# A helical minibinder against Thoeris ThsB

The surface covered in this study lay on the TIR-like domain of ThsB, a protein of the bacterial Thoeris antiphage system. It consisted of an exposed helix, flanked by loops bearing aromatic and charged side chains. The structures and binding effects described here were all computed, and none was measured.

Target sequence: MAAKKRVFISFDYDNDEGVKIMLAGQAKLPDSPFDFTDASVKEHLTGDWKDKVKRRMDNIDVVVVLCGTKTDKAAGVAAELTIAKEKNKEYFLLAAYSDKTCVKPTSASSSDKMYKWTWDNLKSLIGGGR

Starting binder, 83 residues: NKLVESLIPFIREALKGKPVKRQVKIMEQIYHVFKNNPDVMKTRLSDPSLSPRQLRRARRRALRIMRRMLRRLRRRLRRLRRR

The predicted pose of the binder on its target:
């Protein structure tokens, strides 16, 4: 049995907390490939906040970036993705909604694909199939 | 039904302790995602014995529970606002 991946969920705290809760709930499934380990908090983006995020990511195998309708305005998500890239963490972008236009954080590149949120995609992406 | 037995209690725990206004906002988002993204239904469906009909029934039951939770939260919020 493969070990479950430790996941950090980066999300727009003010607008997408309900979506984050649904994704974290998927970790409760018996066949889940991941444990929900950590997630965005309401950020201050001052002081030692970035160093704290770096230390929290030491316990993380993959960062899931939830992309909602205002994620391009979520400075905390942009910073968390930048830190993930600096630490060479595996990450992927996941569309929070199927019926709305979802946007990438400002720190994403044009080559960062935003994947549809399905159980099959999530299992593949957690396992590295990207 | 693992959807009702695991996901609903997890949602209740995640809302616990937040201001009622915040709980309403979160629950509206949860209901929206669940209603409009049928593949999220599969997040609890690791039970291969369920037929497509049984899956639809489980989804409808979960939606009814979530709608009831939302209605109760909205009622609490209106009472707190005294309007």
């Amino acid at each position: 049995m493969a070990a479950k991946k430790r996941v950090f969920i980066s999300f727009d705290y003010d607008n997408d907390e309900g979506v984050k809760i649904m994704l974290a709930g998927q970790a409760k499934l018996p066949d889940s490939p991941f444990d929900f380990t950590d997630a965005s908090v309401k950020e201050h983006l001052t002081g030692d906040w970035k160093d704290k995020v770096k230390r929290r990511m030491d316990n993380i195998d993959v960062v899931v970036v939830l992309c909602g309708t205002k994620t391009d305005k979520a400075a905390g998500v942009a910073a968390e993705l930048t830190i993930a890239k600096e630490k060479n963490k595996e990450y992927f972008l996941l569309a929070a909604y199927s019926d709305k236009t979802c946007v990438k954080p400002t720190s994403a590149s044009s080559s960062d694909k935003m994947y549809k949120w399905t159980w099959d995609n999530l299992k593949s992406l957690i396992g590295g199939g990207r | 039904n693992k959807l009702v037995e695991s996901l609903i209690p997890f949602i209740r725990e995640a809302l616990k302790g937040k201001p009622v206004k915040r709980q309403v906002k979160i629950m509206e988002q949860i209901y929206h995602v669940f209603k409009n993204n049928p593949d999220v239904m599969k997040t609890r469906l690791s039970d291969p014995s369920l037929s497509p009909r049984q899956l639809r029934r489980a989804r409808r039951r979960a939606l009814r529970i979530m709608r009831r939770m939302l209605r109760r939260l909205r009622r609490r919020l209106r009472r707190l606002r005294r309007r």

The binder's first helix lay against target I21 to K28, its second ran past target G18 toward Y97, and its third reached target W117. Each trial began from the running best, initially this design.

## Along the target's exposed helix

Trial 1 combined L7K and Q29S, and gave a far poorer predicted binder. In the first helix, L7 had rested on target M22, whereas lysine found no steady partner. In the second, Q29 had hydrogen-bonded to the backbone of target N15 and G18, while the shorter serine only grazed G18. Either loss could have mattered.

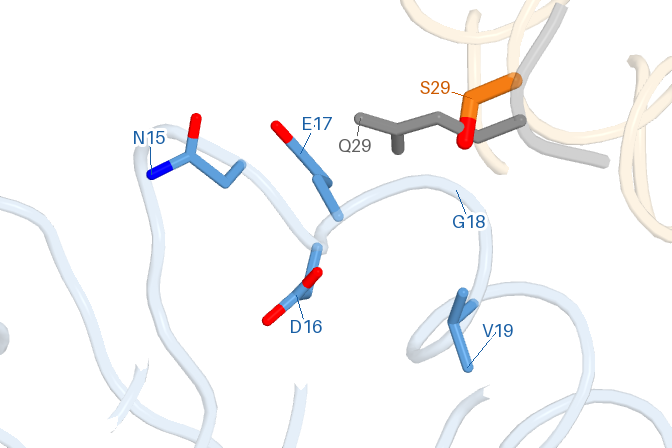
Q29S near target N15 to V19, with the old side chain gray, the new one orange and target residues blue. Here and below, any dashes link polar atoms that lie close in one sampled model; the text goes by what most predictions agree on, which may be fewer bonds.

In trial 2, F10Y improved the modelled interface. The binder's phenylalanine had lain across target I21, A24, G25 and K28. Tyrosine kept most of that packing and added hydrogen bonds to the backbone of I21 and G25. Glycine leaves a helix's backbone accessible, which probably suited a flat ring with a polar tip. This design became the running best.

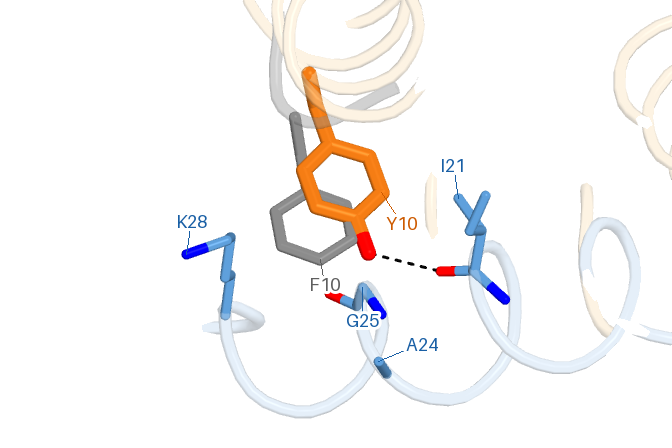
F10Y with target I21, A24, G25 and K28.

Trial 3, V40L in the third helix, left predicted binding about the same. Both side chains packed against target W117, so the extra carbon apparently offered little, and binder R44 lost its hydrogen bond to the target's G25 backbone. Valine stayed.

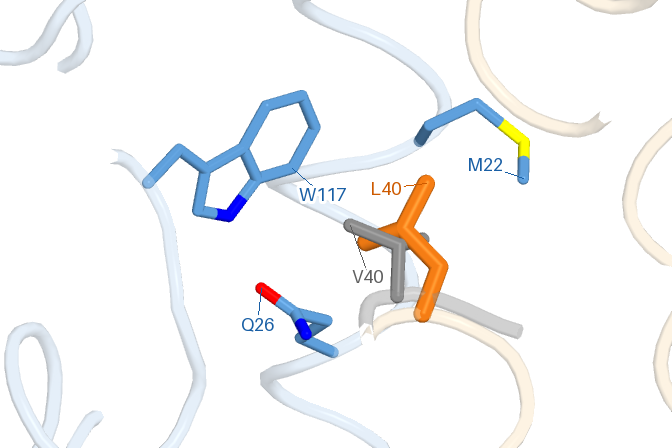
V40L with target M22, Q26 and W117.

With I30V, trial 4 underperformed in silico. Valine still touched target G18 and M22 from the second helix, as isoleucine had. The contacts did not explain the decline, though the smaller side chain may have filled the space less snugly.

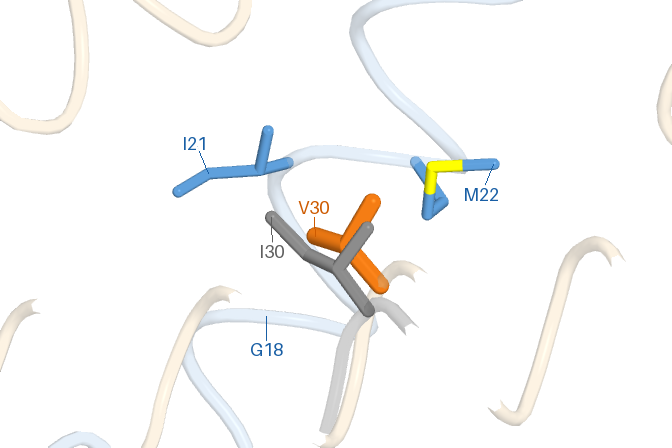
I30V with target G18, I21 and M22.

K21A, in trial 5, made no appreciable difference to predicted binding. Neither residue at this second-helix position held a steady contact with the target, and the substitution was not kept.

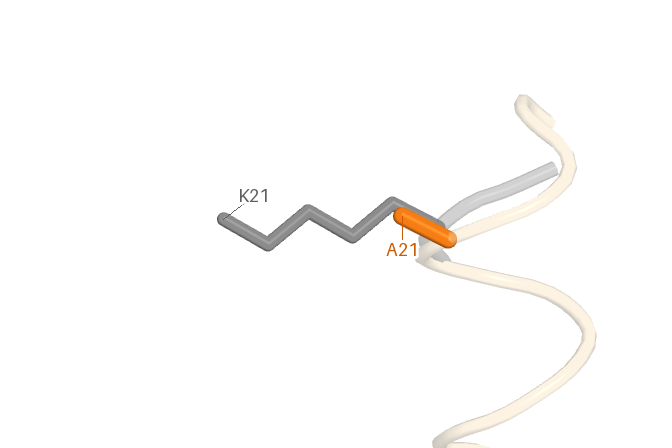
K21A, with no target residue close enough to be drawn.

Trial 6 introduced A14D, and the modelled interface deteriorated sharply. Both alanine and aspartate sat against target I21 from the first helix. The likely cost was stripping water from a carboxylate beside a hydrocarbon side chain that could not compensate its charge.

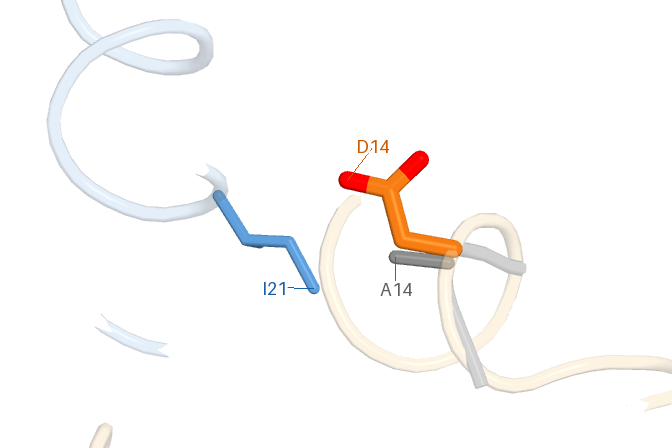
A14D beside target I21.

Trial 7 tested I26A, which performed about as well as the running best in silico. The isoleucine, in the second helix, had packed on target E17, while alanine only brushed G18 and I21. New contacts from binder K18, K25 and I30, to target E17, N15 and I21 respectively, may have offset the loss. Isoleucine remained in the running best.

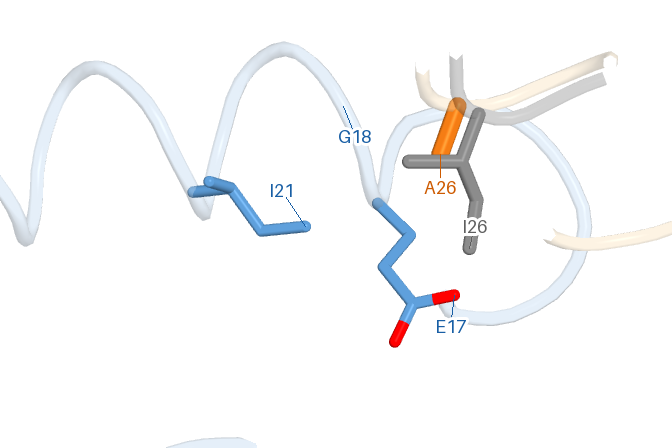
I26A with target E17, G18 and I21.

Q29R and F34V together, in trial 8, were predicted to weaken binding greatly. Binder Q29 had hydrogen-bonded to the backbone of target N15, E17 and G18, and had packed on D16 and G18. Arginine retained only the bond to N15. At binder position 34, both residues merely skimmed target M22. This pointed toward the glutamine, whose amide can both donate and accept hydrogen bonds, although the pair could not be separated.

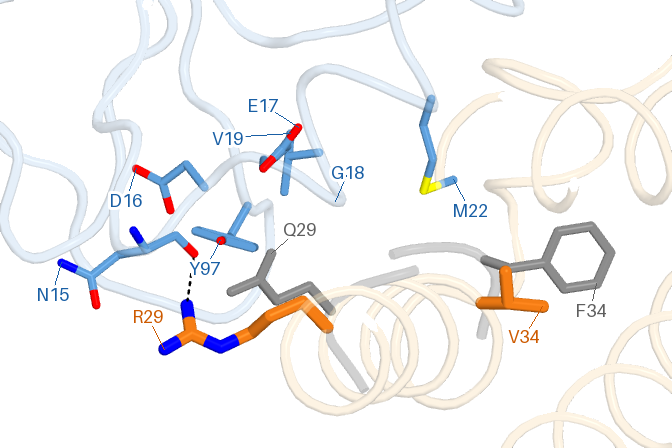
Q29R and F34V with target N15 to V19, M22 and Y97.

## The binder's third helix and its neighbours

Trial 9 paired I26A with R44Y and produced a better predicted binder. In the third helix, R44 had offered a hydrogen bond to the target's G25 backbone. Tyrosine instead packed on target M22, G25 and Q26 and hydrogen-bonded to the backbone of M22 and Q26. Binder A26 made only faint contact with target G18. Since I26A alone had been neutral, the tyrosine probably supplied the gain, again by laying a ring on the helix. Both substitutions entered the running best.

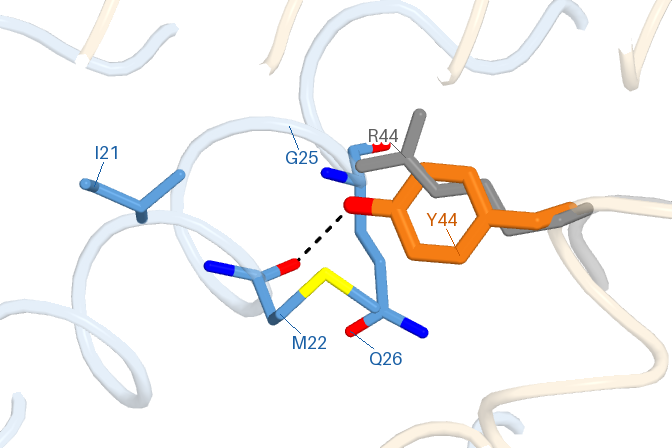
R44Y with target I21, M22, G25 and Q26.

In trial 10, Y44E made the modelled interface deteriorate severely. The ring's packing and hydrogen bonds vanished, and in the new pose the glutamate lay near target D120, where like charges would repel. Binder Y10 also lost its backbone hydrogen bonds, suggesting that the disturbance had spread.

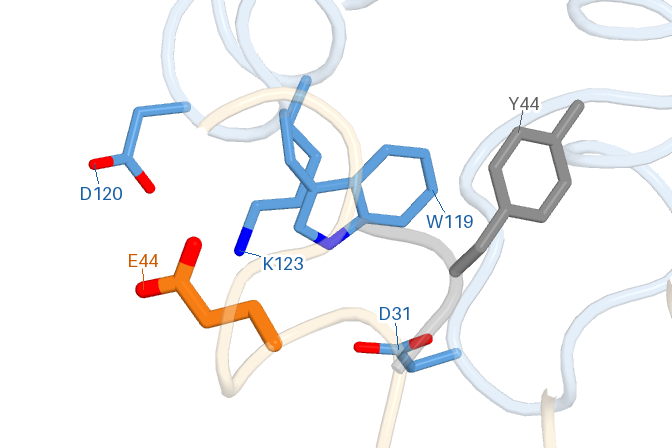
Y44E with target D31, W119, D120 and K123, the old binder laid onto the new pose.

Trial 11, L15R with A26G, underperformed badly in silico. Binder L15 had scarcely reached target I21, and arginine made no lasting contact. Glycine, like alanine, only grazed target G18. Yet binder Y10 lost its hydrogen bonds and its packing on target K28. Glycine destabilizes helices and leucine may have supported the binder's fold, so the damage was plausibly indirect.

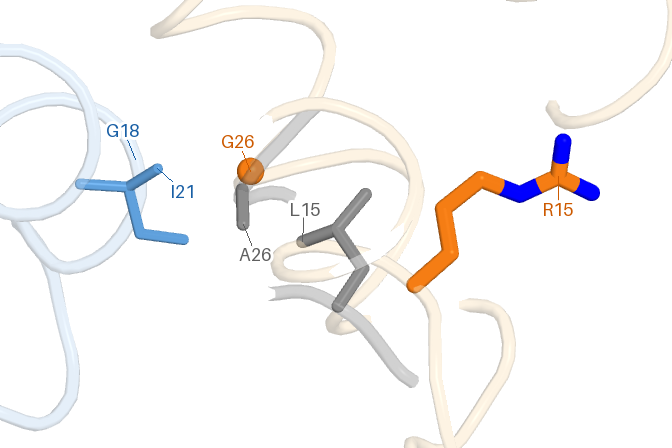
A26G and L15R with target G18 and I21.

H32N and Y44N made trial 12 a much poorer predicted binder. From the second helix, H32 had packed on target Y97, D99 and K100 and hydrogen-bonded to D99. Neither asparagine kept a steady contact, so the design gave up ring contacts on both the loop and the helix. Their shares of the loss remained unknown.

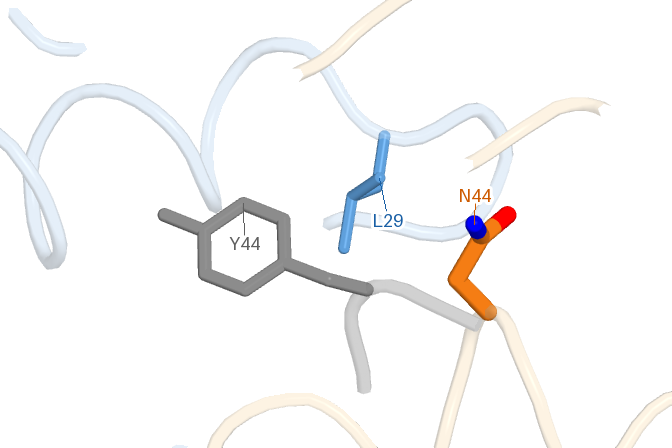
Y44N near target L29, the old binder laid onto the new pose.

## The flanks of the site

R22N, in trial 13, left the modelled interface about as good as before. At the start of the second helix, R22 had formed a salt bridge with target E17, packed on Y13 and hydrogen-bonded to its backbone. Asparagine kept none of this. Such peripheral contacts compete with water and may have contributed little overall. The running best retained arginine.

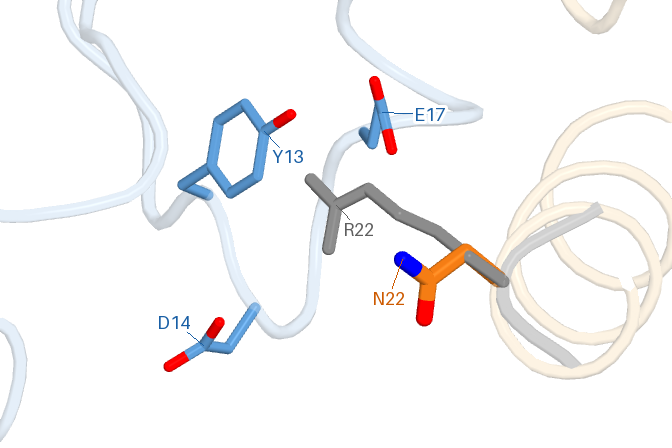
R22N with target Y13, D14 and E17.

Trial 14 brought together L7R and Y44K, which were predicted to weaken binding markedly. Binder L7 had been only just touching target M22, and arginine packed on L29 instead. Lysine brushed target M22, Q26 and L29 without reproducing the tyrosine's packing or hydrogen bonds, and binder Y10 lost its backbone bonds too. A flexible chain seemed a poor substitute for the ring, though L7R may have contributed.

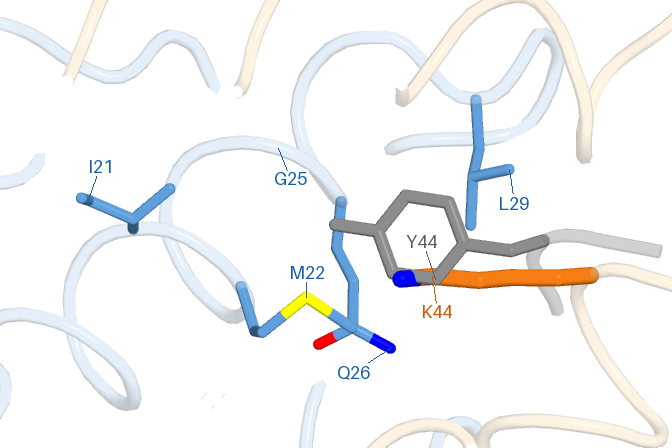
Y44K with target I21, M22, G25, Q26 and L29.

With R22L and Y44R, trial 15 underperformed by a wide margin in silico. Leucine gave up the contacts with target Y13 and E17, and the restored arginine at binder position 44 found no stable partner. Because R22N had shed the same contacts without penalty, losing the tyrosine was the likelier cause, although leucine was never tested alone.

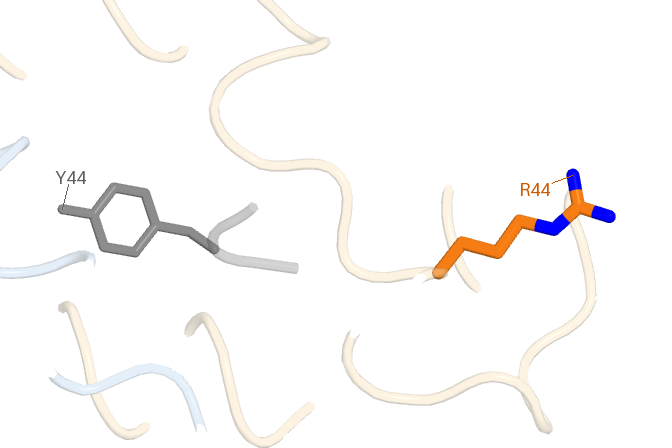
Y44R with no target residue close enough to be drawn, the old binder laid onto the new pose.

Trial 16 combined Y10W and D39Y, giving a poorer predicted binder. Tryptophan covered target I21, A24, G25 and K28 and kept the hydrogen bond to I21, but lost the one to G25. In the third helix, D39 had hydrogen-bonded to the target's W119 backbone, whereas tyrosine only packed on K116 and T118. The larger rings apparently did not repay the lost polar contacts, but neither substitution was isolated.

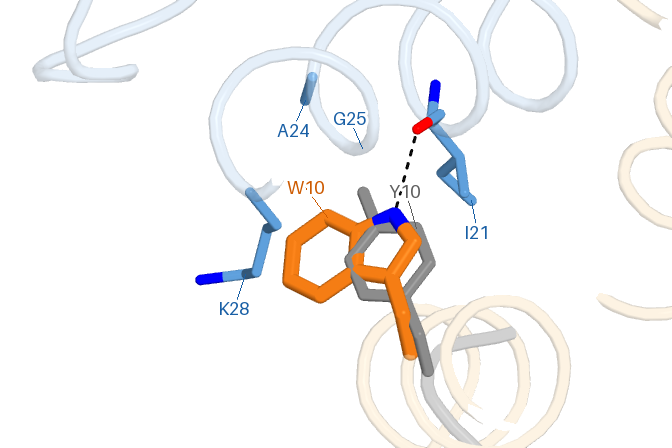
Y10W with target I21, A24, G25 and K28.

## What the target's surface asked for

The best design came from trial 9 and carried F10Y, I26A and R44Y. It was a far better predicted binder than the start, with a confidently modelled interface.

Final binder: NKLVESLIPYIREALKGKPVKRQVKAMEQIYHVFKNNPDVMKTYLSDPSLSPRQLRRARRRALRIMRRMLRRLRRRLRRLRRR

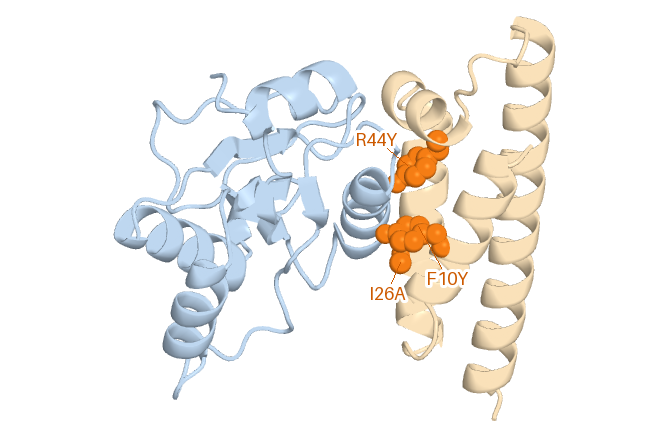
The final complex, with the target pale blue, the binder pale orange and the side chains that differ from the start as orange spheres.

The predictions favored tyrosines at binder positions 10 and 44, packing around target G25 while hydrogen-bonding to the helix backbone. They also favored a small nonpolar residue at binder position 14, against target I21, and isoleucine over valine at 30, against target G18 and M22. Evidence for binder Q29, on the target backbone from N15 to G18, and binder H32, on the Y97 to K100 loop, was less direct because both were changed only in pairs.

Binder positions 21, 22, 26 and 40 tolerated K21A, R22N, I26A and V40L, respectively. The predictions argued against placing an acid beside target I21 or replacing binder Y44 with a charged or small polar residue, and more tentatively against glycine within the binder's second helix.